Biochemist: A lone loop tyrosine stands out beside strands rich in glycine and serine at the site on our target, a Calx-beta domain-containing protein from Pedobacter.

The target is: MLVAVVMFTSCGKDKDGPDQSSSYPKEVSIEYRVTTTSGLAKINVSYTNETGGHTVLSDSTIPFTKKFKRTVNMGDGANIGVTSYTAGTVKVEILVDDKVVKSEVFSGNEIISGSVTFPFI

The starting 70-residue minibinder is: DNEDDTYLWGNSEKDDDGEIIYFIYTGKGRINPYAFPAHAFKDEKAARKFFKILGRVPKYKVVDFKVLDQ

The predicted pose of the binder on its target:
């Protein structure tokens, strides 16, 4: 049995609050980076693309980078996931407006699996 | 199991173009509306194979993999 809680935020379009609460929608520059310290040549990558959908790439070459601009709303996210069946160590980063906002290292002896997410909130 | 129990689950969604994308999620809360997919695949067999392999890692508590068609 799936219990789903669907919350409608009663968001009026009126923005009476201070400017901090009105920062969305906004245009941001998003960049994903995947690098390695173990000489891994290829990795599978999936990421949130410029339309808010997902791009899936098999056997992408490391280093990997993708940069684009996107208009985001509160609750949107930027996500990148990596998978490999070859041992190694990779670093995965998300940059927003040219600043690293998320950075993680993933290692595996037989499999590499990891993802990094930055929520716009 | 002691300090890092992480759930593993999957689903699929159809794009506006009619393509099905298979998602695999990890996280501590399956009801978390902010969960984003950890991995995405365009091939169901590849997604299911990866889900099975990843599900054998001891730190993951496997839930289910729900395929679109409902």
């Amino acid at each position: 049995m799936l219990v789903a809680v669907v919350m409608f935020t009663s968001c009026g379009k009126d923005k009476d609050g201070p400017d901090q609460s009105s920062s969305y929608p906004k245009e941001v520059s998003i960049e994903y980076r995947v690098t390695t310290t173990s000489g891994l040549a290829k990795i599978n990558v999936s990421y949130t693309n410029e339309t808010g959908g997902h791009t899936v790439l098999s056997d992408s070459t490391i280093p990997f980078t993708k940069k684009f601009k996107r208009t985001v709303n509160m609750g949107d996210g930027a996500n990148i996931g990596v998978t490999s069946y070859t041992a190694g160590t990779v670093k995965v980063e998300i940059l927003v407006d040219d600043k690293v906002v998320k950075s993680e290292v993933f290692s595996g002896n037989e499999i590499i699996s990891g993802s990094v997410t930055f929520p716009f909130i | 199991d002691n300090e890092d129990d992480t759930y593993l689950w999957g689903n699929s969604e159809k794009d506006d173009d009619g393509e099905i994308i298979y998602f695999i999620y990890t996280g501590k809360g399956r009801i978390n509306p902010y969960a984003f997919p950890a991995h995405a695949f365009k091939d169901e067999k590849a997604a299911r194979k990866f889900f099975k392999i990843l599900g054998r890692v001891p730190k993951y508590k496997v839930v289910d993999f729900k395929v679109l068609d409902q």

Structural biologist: Structures and outcomes here are computed rather than measured, with each effect drawn from a comparison of predicted interfaces. Every variant changes the binder and is judged against the parent, the best design so far.

Biochemist: G27 lies in the second strand of the starting binder, which has no reliable placement on the target. Does G27->E improve recognition?

Structural biologist: Yes, predicted recognition improves, and this becomes the parent. E27 makes no consistent target contact, so the benefit may be indirect: replacing a flexible glycine could steady the strand.

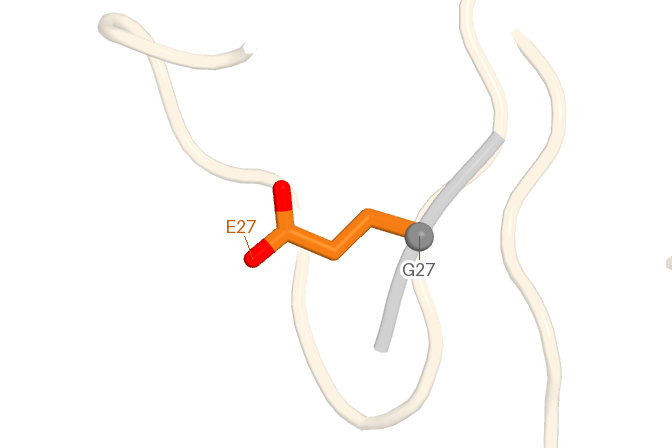
G27->E, with the old side chain gray and the new orange; target residues, otherwise blue, are too distant to appear. Each close-up shows one of several predicted models, with close polar atoms joined by dashes; the text follows the consensus of the predictions, so the two can differ.

Biochemist: The binder's loop residue F36 rests on target D76, G77 and T117, and its helix residue F50 on target T83, Y85 and S113. Does F36->Q/F50->I hurt or help binding?

Structural biologist: It is predicted to hurt, and the binder's placement becomes uncertain. Losing two broad aromatic rings probably weakens the packing, though their effects can't be separated.

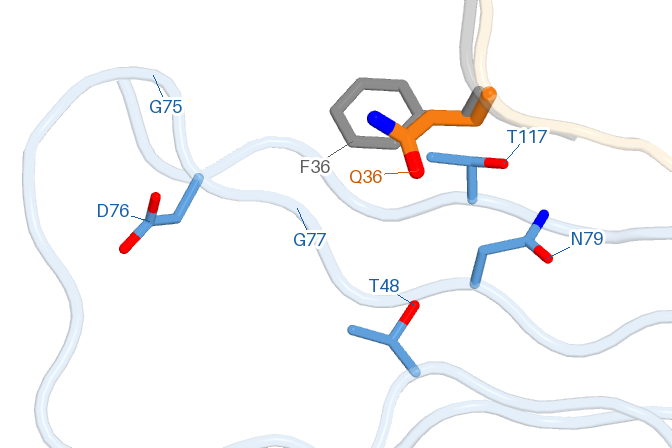
F36->Q near target D76, G77 and T117.

Biochemist: Binder D64, in a loop, has no lasting target contact. Should D64->E be considered a downgrade?

Structural biologist: Yes, a large predicted downgrade, with no dependable docking. The change keeps the charge and adds just one methylene, and the contacts don't explain the loss.

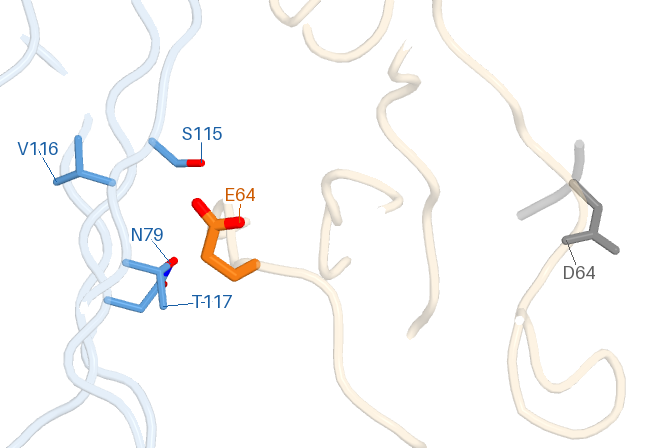
D64->E with target N79, S115, V116 and T117.

Biochemist: In the binder's third strand, A38 grazes target G81, G114 and S115, while F41 brushes target N44, V56 and T83. Would you expect A38->F/F41->M to help engagement?

Structural biologist: No, it should hinder engagement severely. No convincing complex emerges. Phenylalanine may be too bulky where alanine approaches the target's backbone, but the methionine could also contribute.

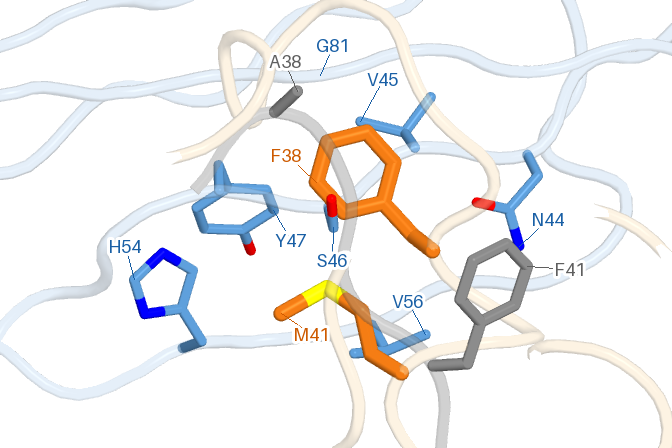
A38->F/F41->M near target N44, S46, H54, V56 and G81.

Biochemist: The binder's second-strand I21 and loop residue P37 both lean on target H54, and the proline's backbone hydrogen-bonds to target N79. Is binding better after I21->R/P37->T, or not?

Structural biologist: It's predicted to be far worse, with no settled arrangement. Two polar replacements may remove a nonpolar cover from the histidine ring.

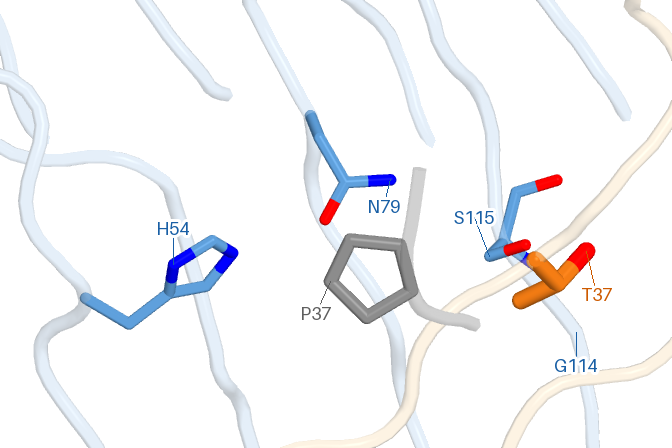
P37->T beside target H54, N79, G114 and S115.

Biochemist: Binder P37 has those same partners, and I53 in the binder's helix lies against target Y85. Does P37->W/I53->M confer improved recognition?

Structural biologist: No, modelled recognition worsens sharply, and the binder can't be placed reliably. Tryptophan may crowd or reshape the loop, while the more flexible methionine may support the tyrosine less well.

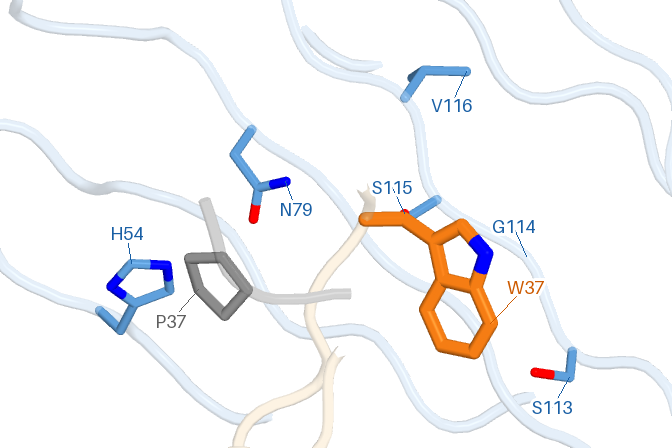
P37->W near target H54, N79 and S113 through V116.

Biochemist: Binder loop residue D16 skims target T51. The binder's third-strand H39 covers target T83, S113 and G114, hydrogen-bonding to that serine. Say whether D16->E/H39->F hurts or helps.

Structural biologist: It helps in the prediction, and both changes carry forward. Binder E16 has no persistent contact. F39 covers the same three target residues without the hydrogen bond, and binder A38 gains a backbone hydrogen bond to target S115. A nonpolar ring may sit better over these small residues, though neither change is tested alone.

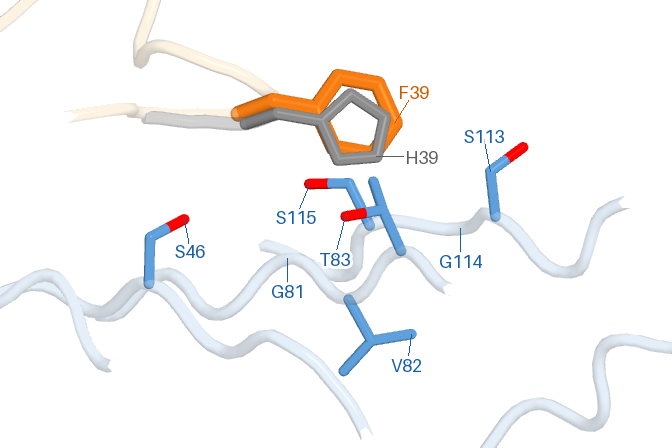
H39->F against target T83, S113 and G114.

Biochemist: Binder F36 still rests on target D76, G77 and T117, while binder F41 just reaches target V56. Is F36->Q/F41->N a downgrade from this parent?

Structural biologist: Yes, a steep computed downgrade, leaving no trustworthy pose. Both variants containing Q36 fare poorly, suggesting that the surface around the target's glycine prefers a ring, although each includes another change.

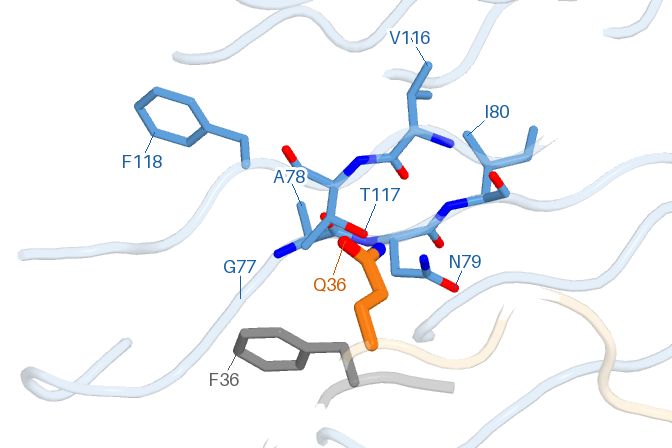
F36->Q near target G77, N79 and T117.

Biochemist: Binder P37 still meets target H54 and bonds through its backbone to target N79. Would you expect P37->S alone to help?

Structural biologist: No, it should greatly hinder engagement, and the docking becomes uncertain. Here the loss belongs to one position. Serine retains a backbone carbonyl, so proline's rigidity and compact ring probably matter, which also fits the threonine and tryptophan variants.

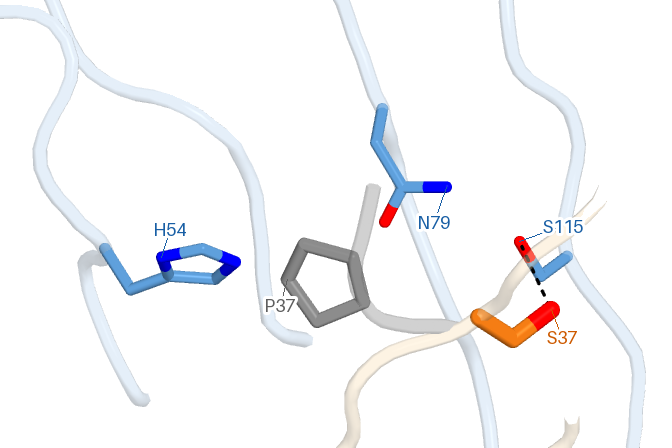
P37->S beside target H54, N79 and S115.

Biochemist: Binder I21 now only brushes target H54 and V56, and binder E27 has no regular target partner. Is binding better after I21->L/E27->D?

Structural biologist: No, predicted binding is worse. L21 keeps the same light contacts and D27 gains none, so the interface offers no explanation. Aspartate's poor fit to strands is one possibility.

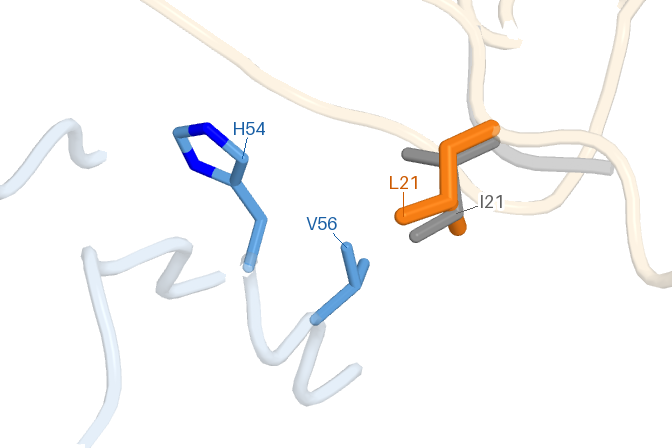
I21->L near target H54 and V56.

Biochemist: In the binder's helix, K49 grazes target Y85, and F50 presses against target T83, Y85 and S113. Does K49->I/F50->V improve recognition?

Structural biologist: No, computed recognition is much worse, with no credible placement. Valine probably can't span the patch that the ring covers, and two adjacent beta-branched residues may destabilize the helix.

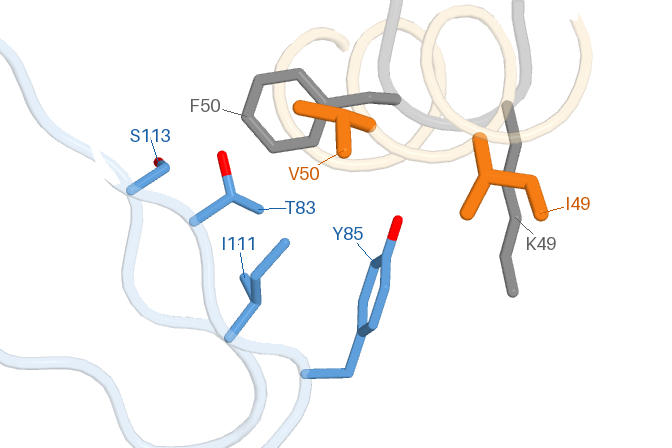
K49->I/F50->V with target T83, Y85, I111 and S113.

Biochemist: The binder's second-strand F23 lies against target H54, and its A38 has the backbone bond to target S115. Does F23->T/A38->Q hurt or help?

Structural biologist: It should hurt considerably, and no clear binding mode remains. Threonine may leave the histidine uncovered, while glutamine may crowd a close backbone approach. Either could be responsible.

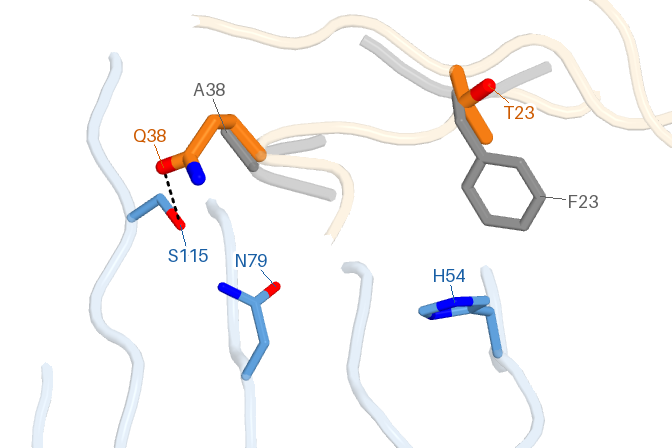
F23->T/A38->Q near target H54, N79 and S115.

Biochemist: Binder loop residue K42 leans on target V56, and binder F50 spans target T83, Y85 and S113. Should K42->Q/F50->L count as a downgrade?

Structural biologist: Yes, a predicted downgrade. Q42 still meets target V56, and binder F36 gains contact with target P119, but L50 retains only target T83. Leucine's shorter reach is a plausible cause, though the lost charge could matter too.

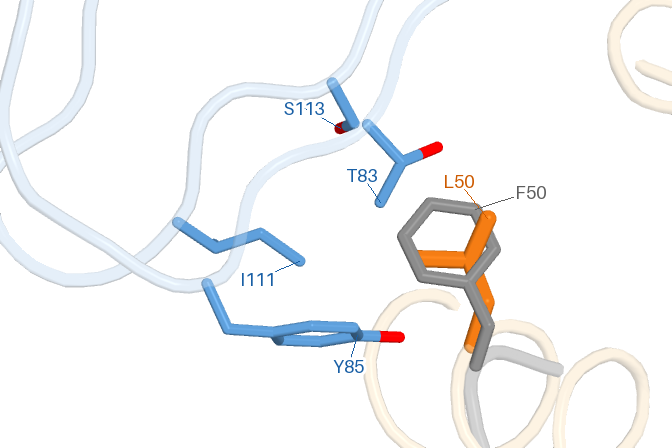
F50->L beside target T83, Y85, I111 and S113.

Biochemist: With binder K42 on target V56 and binder I53 against target Y85 and I111, would you expect K42->E/I53->E to help engagement?

Structural biologist: No, it should hinder it badly, and the binder has no well-defined position. Both changes bring carboxylates toward largely nonpolar side chains, where shedding water is likely costly.

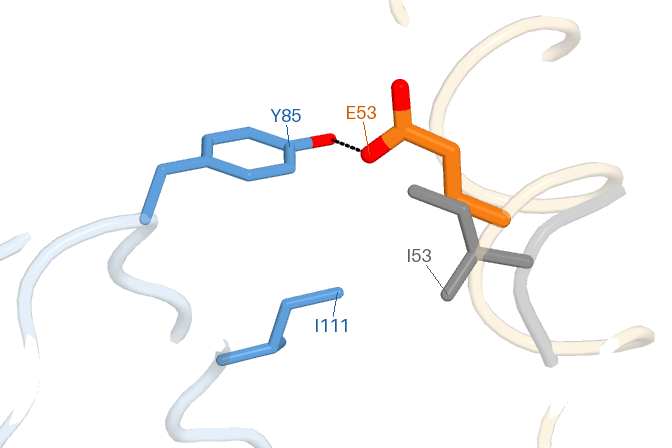
I53->E near target Y85 and I111.

Biochemist: Binder A38 bonds to target S115, and binder F39 covers target T83, S113 and G114. Is binding better after A38->L/F39->Y, or not?

Structural biologist: Expected binding is far worse, without a reliable complex. Every larger residue tried at binder position 38 accompanies a large loss, suggesting limited room. None comes alone, however, and here burying tyrosine's hydroxyl could also be costly.

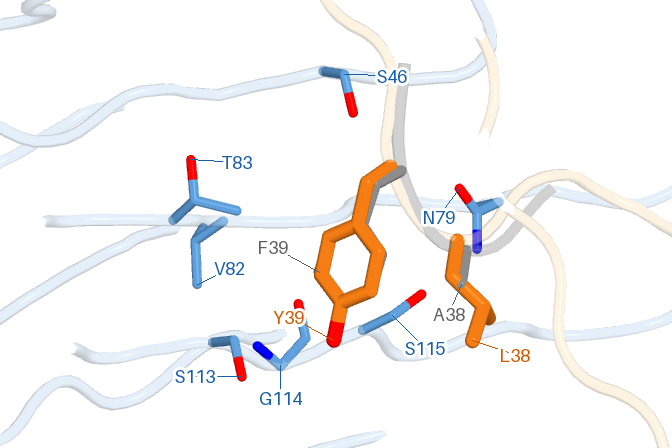
A38->L/F39->Y with target T83, S113, G114 and S115.

Biochemist: Neither the binder's loop residue I31 nor its helix residue P58 consistently touches the target. Does I31->P/P58->K confer improved recognition?

Structural biologist: Yes, predicted recognition improves, making this the parent. P31 has no stable contact, and K58 lightly touches target S107 and S113. Elsewhere, binder F50 gains a backbone hydrogen bond to target Y85 and packing against target I111, while binder R56 forms a salt bridge with target E110. Removing proline may let the helix settle closer, though the new proline could also help by stiffening its loop.

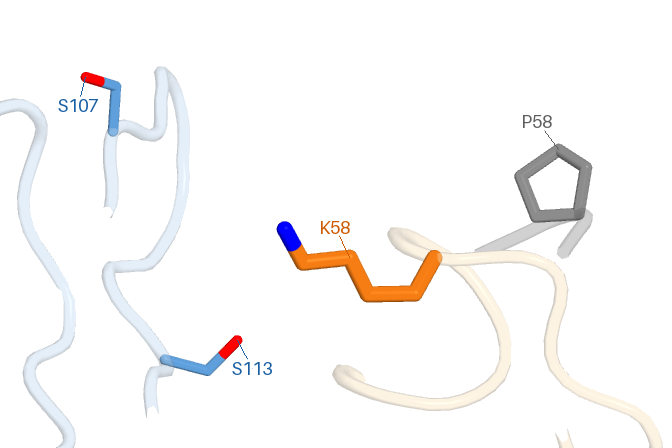
P58->K beside target S107 and S113.

Biochemist: Binder I21 skims target H54 and V56, and L54 in the binder's helix grazes target I111 and S113. Say whether I21->L/L54->I hurts or helps.

Structural biologist: Neither, in the prediction, so the parent stays. Both replacements keep those light contacts, although packing is lost between binder F39 and target V82, and between binder K49 and target Y85. These marginal positions seem to tolerate this exchange of similar side chains.

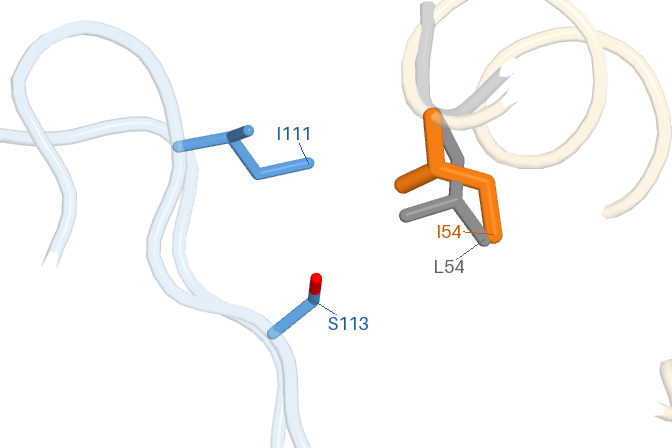
L54->I near target I111 and S113.

Biochemist: Which design comes out best?

Structural biologist: The one carrying D16->E/G27->E/I31->P/H39->F/P58->K. It is predicted to be far better than the start, with a confidently modelled interface.

Its sequence is: DNEDDTYLWGNSEKDEDGEIIYFIYTEKGRPNPYAFPAFAFKDEKAARKFFKILGRVKKYKVVDFKVLDQ

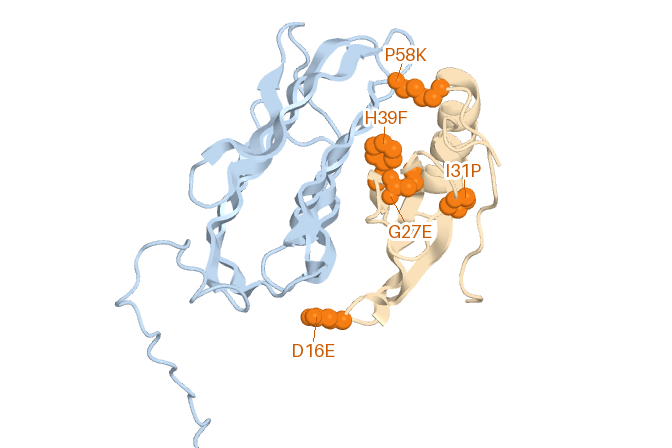
The final complex, with the target pale blue, the binder pale orange and side chains that differ from the start as orange spheres.

Biochemist: So what does this target want from a binder?

Structural biologist: The predictions favor aromatic rings laid over the target's small strand residues: binder F36 on target G77 and T117, and binder F39 across target G81 to T83, S113 and G114. Between those rings, they favor a rigid P37 and a small A38. With binder A40, these make backbone hydrogen bonds: P37 to target N79, A38 to target S115, and A40 to target S46. Binder F23 and P37 cover target H54, and binder K42 rests on target V56.

Around target Y85 and I111, the favored helix offers a broad F50 ring and nonpolar I53 and V57, with its K49 against the tyrosine and its R56 paired with target E110.

The clearest warning is against replacing binder P37. Paired changes also argue against bulk at binder position 38, loss of the rings at 23, 36 or 50, and acids at 42 and 53. Even without steady target contacts, the predictions prefer glutamate to glycine at binder position 27, and aspartate to glutamate at 64.